The minibinder covers a stretch of β-strands on a DUF1579 domain-containing protein from Cyanophyceae, a surface where nonpolar side chains lie among threonines and charged residues.

The target sequence is: MAHTFLVQPGKWTLEGNWIERDSMPAEVKGRTLVGWSKDDYWFTMVTKLTFPNSDRDELTMAYKGRIDTDERQFTYVVDDSYLGKVEGEGIIGLDSIIQRYWVIGDKKMRTGFQTVYRRENNTYFLAGGIIAGQNLESTIEAILTRHPDS

The 91-residue binder starts as: GRTLEEKIEEIKEIVMDWLDENGIDYEVDGNRIRLNDGPSFLYIDEDDELSLFVSKFNPYEFLPYLEVKALDEDGEVDEERILEALREVLG

Every structure and every effect on binding described here comes from a model's assessment of the interface, so all are computed rather than measured. Each variant is built on the working design, the best one so far, and compared with it. Replacements are always in the binder, and target residues are identified as such.

## Variant 1: E61P

Loop residue E61 makes a backbone hydrogen bond to target K64. What happens when proline takes its place?

Predicted affinity decreases, and E61 stays. P61 only grazes target K64 and V77, and a nearby backbone bond to that lysine shifts from binder P59 to Y60. Proline restricts the backbone and has no amide hydrogen, so it probably disturbs the way this loop meets the lysine.

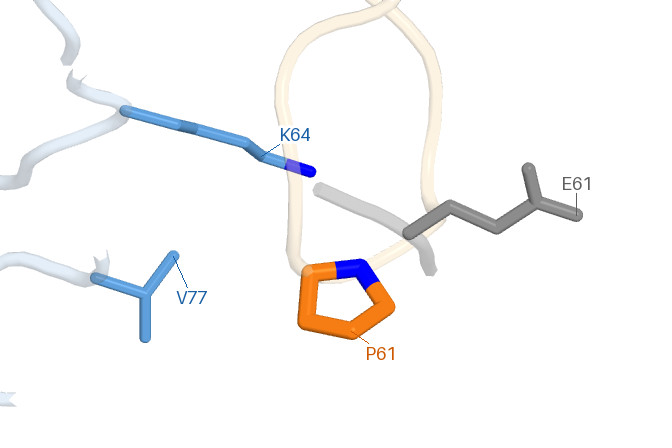
E61P is shown near target K64 and V77, with the old side chain gray, the new one orange and target residues blue. Here and below, any dashes link polar atoms that lie close in one sampled model; a bond that most other predictions lack is treated as absent in the text.

## Variant 2: G38Y

G38 sits in another loop, just brushing target W36 and S37. How does a bulky tyrosine fare here?

The variant scores about level with the working design and is set aside. Y38 merely skims target S37, which suggests that the ring finds little to rest against.

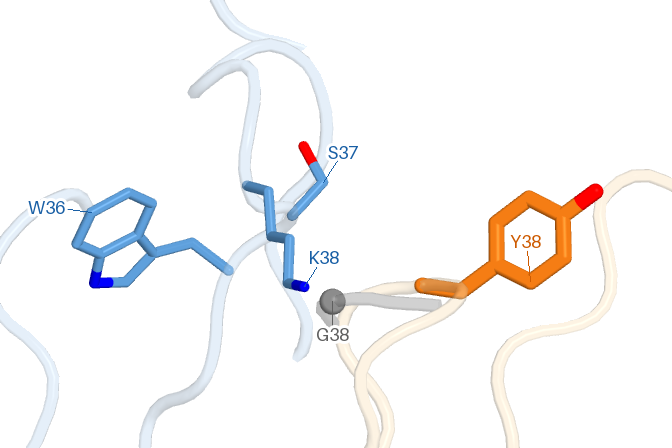
G38Y is shown with target W36, S37 and K38.

## Variant 3: F62W

The ring of loop residue F62 lies against target V77, V78, D79 and K85. What does enlarging it to tryptophan do?

Predicted affinity increases, and F62W enters the working design. W62 keeps those neighbours and also reaches target I104. The broader ring plausibly buries more of this partly nonpolar patch.

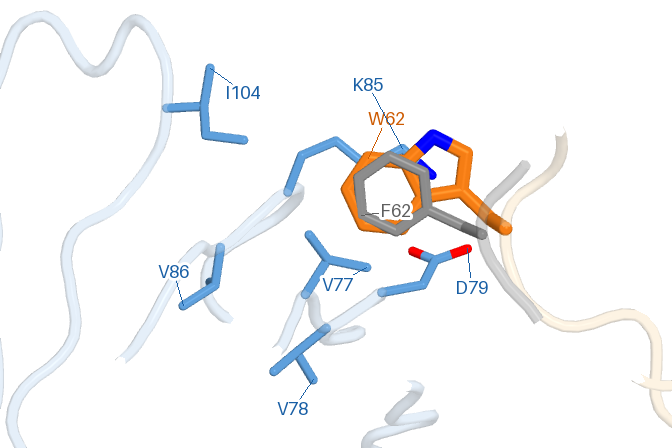
F62W appears beside target V77, V78, D79, K85 and I104.

## Variant 4: N58E/W62Y

N58 makes a backbone hydrogen bond to target K64, while W62, in the same loop, covers the patch around target V77. What comes of putting glutamate at 58 and tyrosine at 62?

The pair underperforms in silico and is dropped. E58 keeps the backbone bond, and Y62 holds the patch except for target I104. The smaller, more polar ring may be responsible, but so may the added charge.

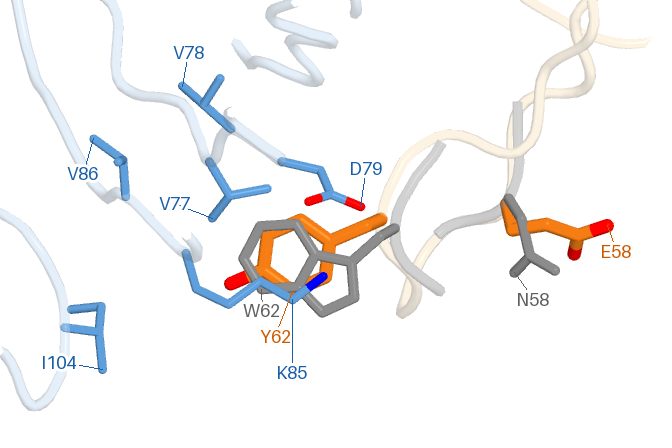
N58E/W62Y is drawn with target V77, V78, D79, K85 and I104.

## Variant 5: F41M/N58S

F41, on the binder's third strand, rests on target L33, V34 and G35, and N58 bonds through its backbone to target K64. How do methionine and serine compare at these positions?

This variant scores below the working design, so neither is kept. S58 preserves the backbone bond, but M41 retains only target L33, and binder P39 loses its backbone bond to target T44. A flat ring may cover this strand better than a flexible chain, though the two replacements are not separated here.

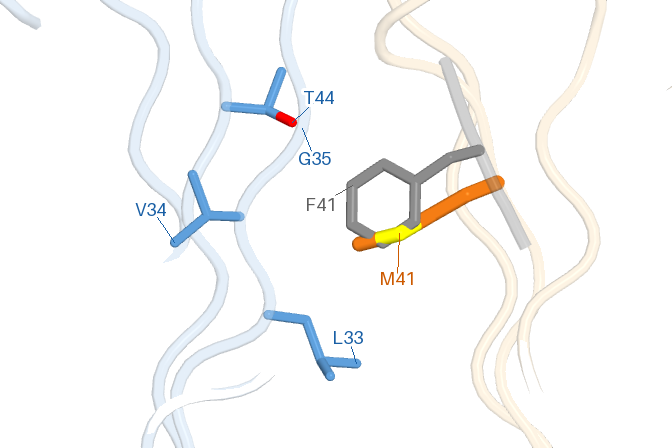
F41M is shown with target L33, V34, G35 and T44.

## Variant 6: R32M

R32, on the second strand, leans against target P9. Does exchanging its charge for methionine matter?

R32M outperforms the working design in silico and is carried forward. M32 settles against target G10. Elsewhere, binder N36 gains packing against target K38, and binder D48 loses its salt bridge to target K48. An uncharged chain may suit the neighbourhood of target K11 better than arginine does, but these mixed changes give no clear explanation.

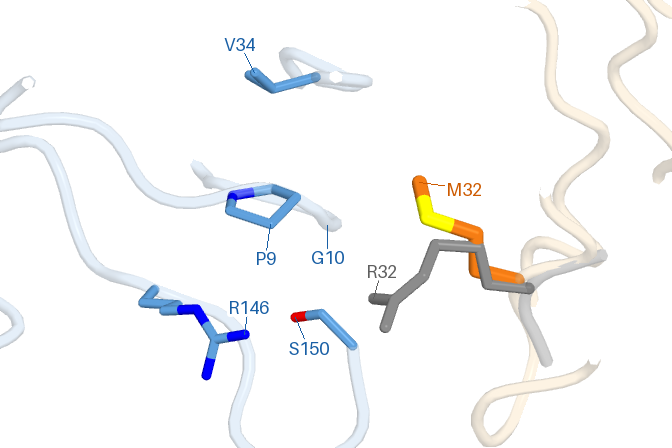
R32M appears with target P9, G10 and V34.

## Variant 7: N36D/D48G

Loop residue N36 touches target K38 and hydrogen-bonds to it, while D48, in another loop, currently has no consistent target partner. What follows when they become aspartate and glycine?

Predicted affinity decreases sharply, and the pair is discarded. D36 forms a salt bridge with target K38, while binder Y65 loses contact with target V46. An exposed salt bridge often gains little over interactions with water, and glycine may loosen its loop, but the contacts do not reveal which replacement causes the drop.

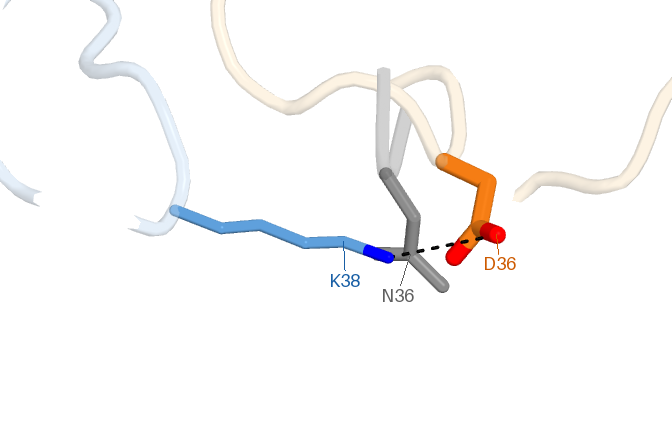
N36D is shown next to target K38.

## Variant 8: G38S/L63I

G38 lightly touches target W36 and S37, and loop residue L63 nestles against target T44 and A62. What is the effect of serine at 38 together with isoleucine at 63?

The variant scores below the working design and is left behind. S38 makes the same faint contacts, but I63 leaves leucine's partners for target K64, and binder P39 stops packing against target T44. Isoleucine branches closer to the backbone and may fit this spot poorly, although serine could share the blame.

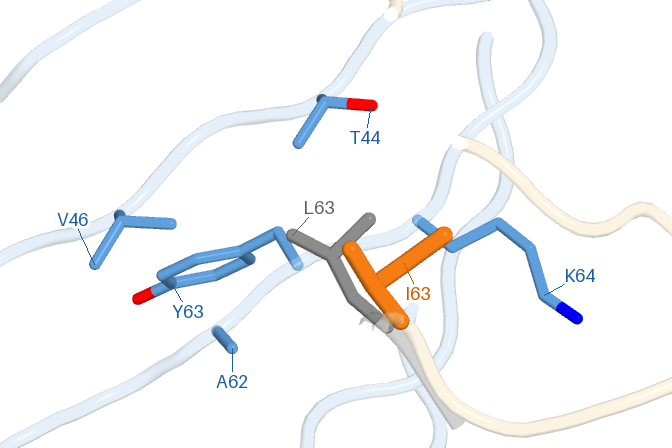
L63I is drawn with target T44, A62 and K64.

## Variant 9: P39R

Loop residue P39 sits among target W36, S37, W42, F43 and T44, with a backbone hydrogen bond to the threonine. How does this site respond to arginine?

P39R underperforms in silico by a wide margin and is rejected. R39 keeps the backbone bond and forms a salt bridge with target D40, but of its former packing partners only target W42 remains. The long, charged chain seems to give up a close fit that the ion pair cannot replace.

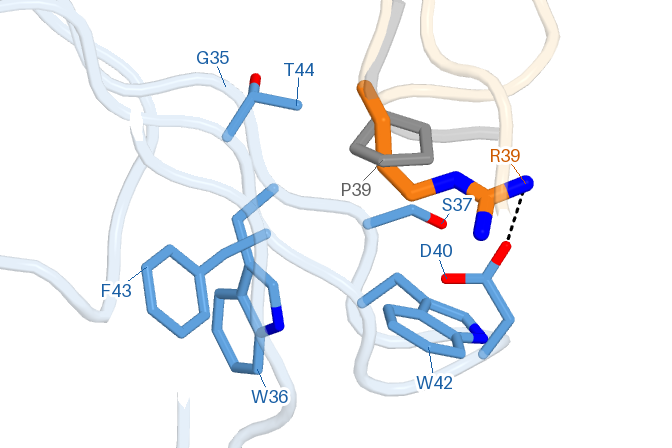
P39R is shown among target W36, S37, D40, W42, F43 and T44.

## Variant 10: P59E/W62I

P59 makes a backbone bond to target K64, and W62 now contacts target V77, V78, D79 and K85. Where do glutamate at 59 and isoleucine at 62 leave the design?

Predicted affinity is essentially unchanged, so the working design stands. E59 only brushes target K64, while I62 trades target K85 for Y63. Position 62 may not require an aromatic ring, although opposing effects could be cancelling.

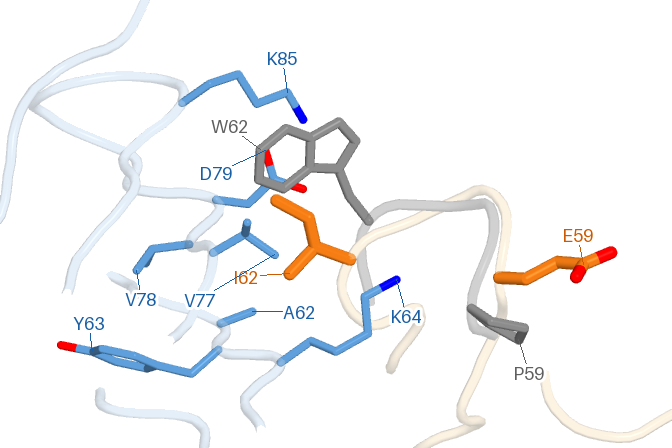
P59E/W62I appears with target Y63, K64, V77, V78, D79 and K85.

## Variant 11: P39V/W62F

P39 occupies the site lined by target W36 and W42, and W62 lies on the patch around target V77. What if the first becomes valine and the second returns to phenylalanine?

The pair scores above the working design, and both replacements are adopted. V39 and F62 keep their predecessors' partners. Binder G38 gains a backbone-to-backbone bond with target W36, binder R34 bonds to the backbone of target V34, and binder M32 meets target L33, although binder N36 and F41 lose some packing. Valine may let the loop align with the target strand, but this variant alone cannot assign the credit.

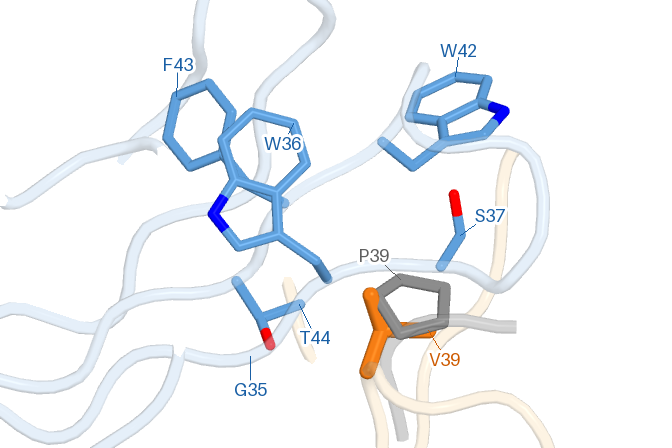
P39V is shown with target W36, S37, W42, F43 and T44.

## Variant 12: V39P

V39 touches target W36, S37, W42, F43 and T44. What does restoring proline do while F62 stays in place?

Predicted affinity decreases, so valine is retained. P39 has the same partners, yet the bonds from binder G38 and R34 to target W36 and V34 disappear, as does the contact of binder M32 with target L33. New contacts, including a bond from R34 to the backbone of target W36, apparently do not compensate. This isolates a benefit of valine, which probably lies in the backbone arrangement it permits.

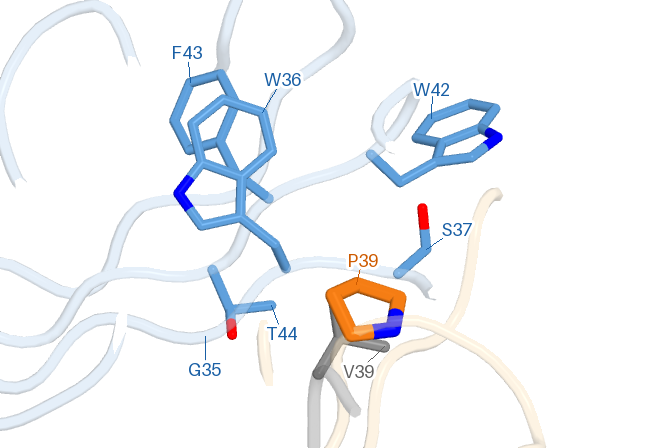
V39P is drawn among target W36, S37, W42, F43 and T44.

## Variant 13: D37L

Loop residue D37 makes only glancing contact with target W36, S37 and K38. What difference does leucine make?

The variant scores far below the working design, and D37 stays. L37 rests against target K38, but binder R34 and G38 lose their bonds to the target backbone, and binder P59 parts from target W42. Aspartate may help shape the loop or complement the nearby lysine's charge, so a residue can matter while touching very little.

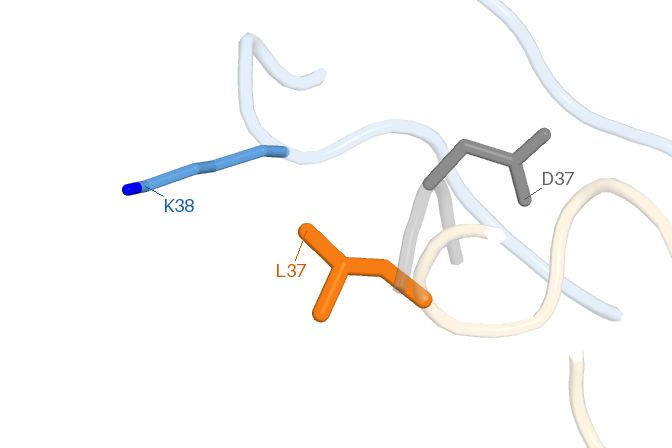
D37L appears beside target K38.

## Variant 14: V39P/E61D

V39 fills the site by target W36 and W42, and E61 bonds through its backbone to target K64. How does proline at 39 combine with the shorter aspartate at 61?

Predicted affinity decreases steeply, and neither is adopted. D61 keeps its backbone bond. The contacts of binder M32, R34 and G38 that vanished with V39P alone vanish again, while binder Y43 and D45 gain contacts with target K11. Proline likely accounts for part of the loss, but the contacts do not explain why it is larger here.

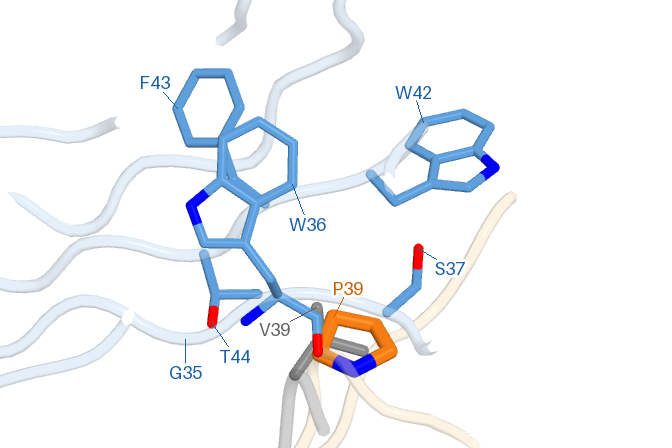
V39P is shown with target G35, W36, S37, W42, F43 and T44.

## Variant 15: E46D/E61D

Loop residue E46 has no lasting target contact, whereas E61 has its backbone bond to target K64. What happens when both shorten to aspartate?

The variant performs about the same in silico, leaving the working design in place. D46 still has no regular partner, D61 keeps the bond, and binder F57 picks up target T44. Both replacements preserve charge, and a backbone bond need not depend on side-chain length, which may explain the tolerance.

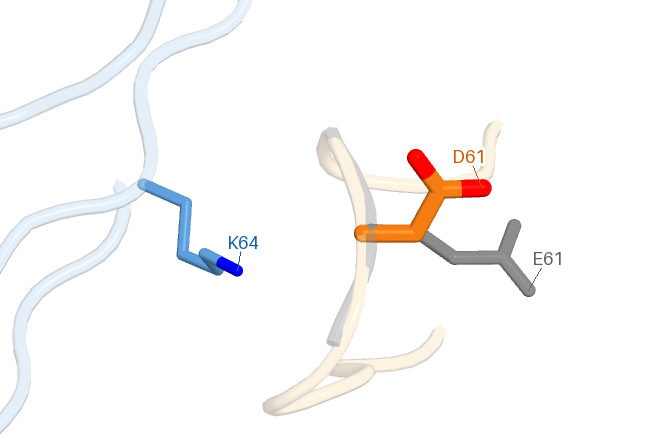
E61D is drawn beside target K64.

## Variant 16: N58S/E61D

N58 and E61 both hold target K64 through their backbones. How does the loop behave with serine and aspartate there?

Predicted affinity holds roughly steady, and the working design is unchanged. Both bonds persist, though binder P59 loses contact with target W42. The tolerance of N58S here suggests, without proving it, that F41M is the costly replacement in variant 5.

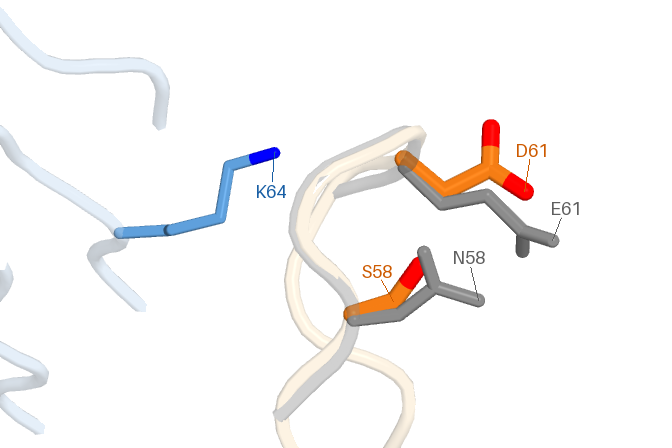
N58S/E61D is shown with target K64.

## What the predictions favor

The best design overall is variant 11, which scores far above the start. Because position 62 returns to phenylalanine, it differs from the starting binder only by R32M/P39V.

Its sequence is: GRTLEEKIEEIKEIVMDWLDENGIDYEVDGNMIRLNDGVSFLYIDEDDELSLFVSKFNPYEFLPYLEVKALDEDGEVDEERILEALREVLG

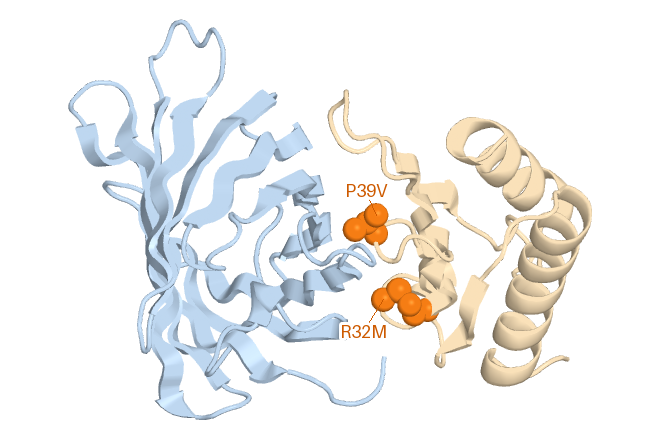
The whole final complex shows the target in pale blue and the binder in pale orange, with the R32M/P39V side chains as orange spheres.

The predictions favor a compact nonpolar residue at binder position 39, against target W36, W42 and their neighbours. Valine does better than proline, apparently by letting binder G38 and R34 bond to the target's backbone at W36 and V34. Nearby, methionine is preferred to arginine at 32, and aspartate is strongly preferred to leucine at 37.

Across the strands, the modelled interface relies on nonpolar and aromatic side chains: binder F41, Y43 and F53 over target L33 and V46, binder F57 against target W42, and binder L63 and Y65 around target A62. Binder position 62 suits a sizeable hydrophobic group, with tryptophan ahead of phenylalanine in the only direct comparison. The binder loop from 58 to 61 holds target K64 through its backbone and accepts some polar replacements, while the acidic binder residues D45, D48 and E67 pair with target R31 or K48.

The predictions argue against proline at 61 and arginine at 39 and, less certainly because they come with other replacements, against methionine at 41 and isoleucine at 63. Both variants whose new side chain forms a salt bridge score far lower, so on this surface close packing and intact backbone hydrogen bonds appear to count for more than an added ion pair.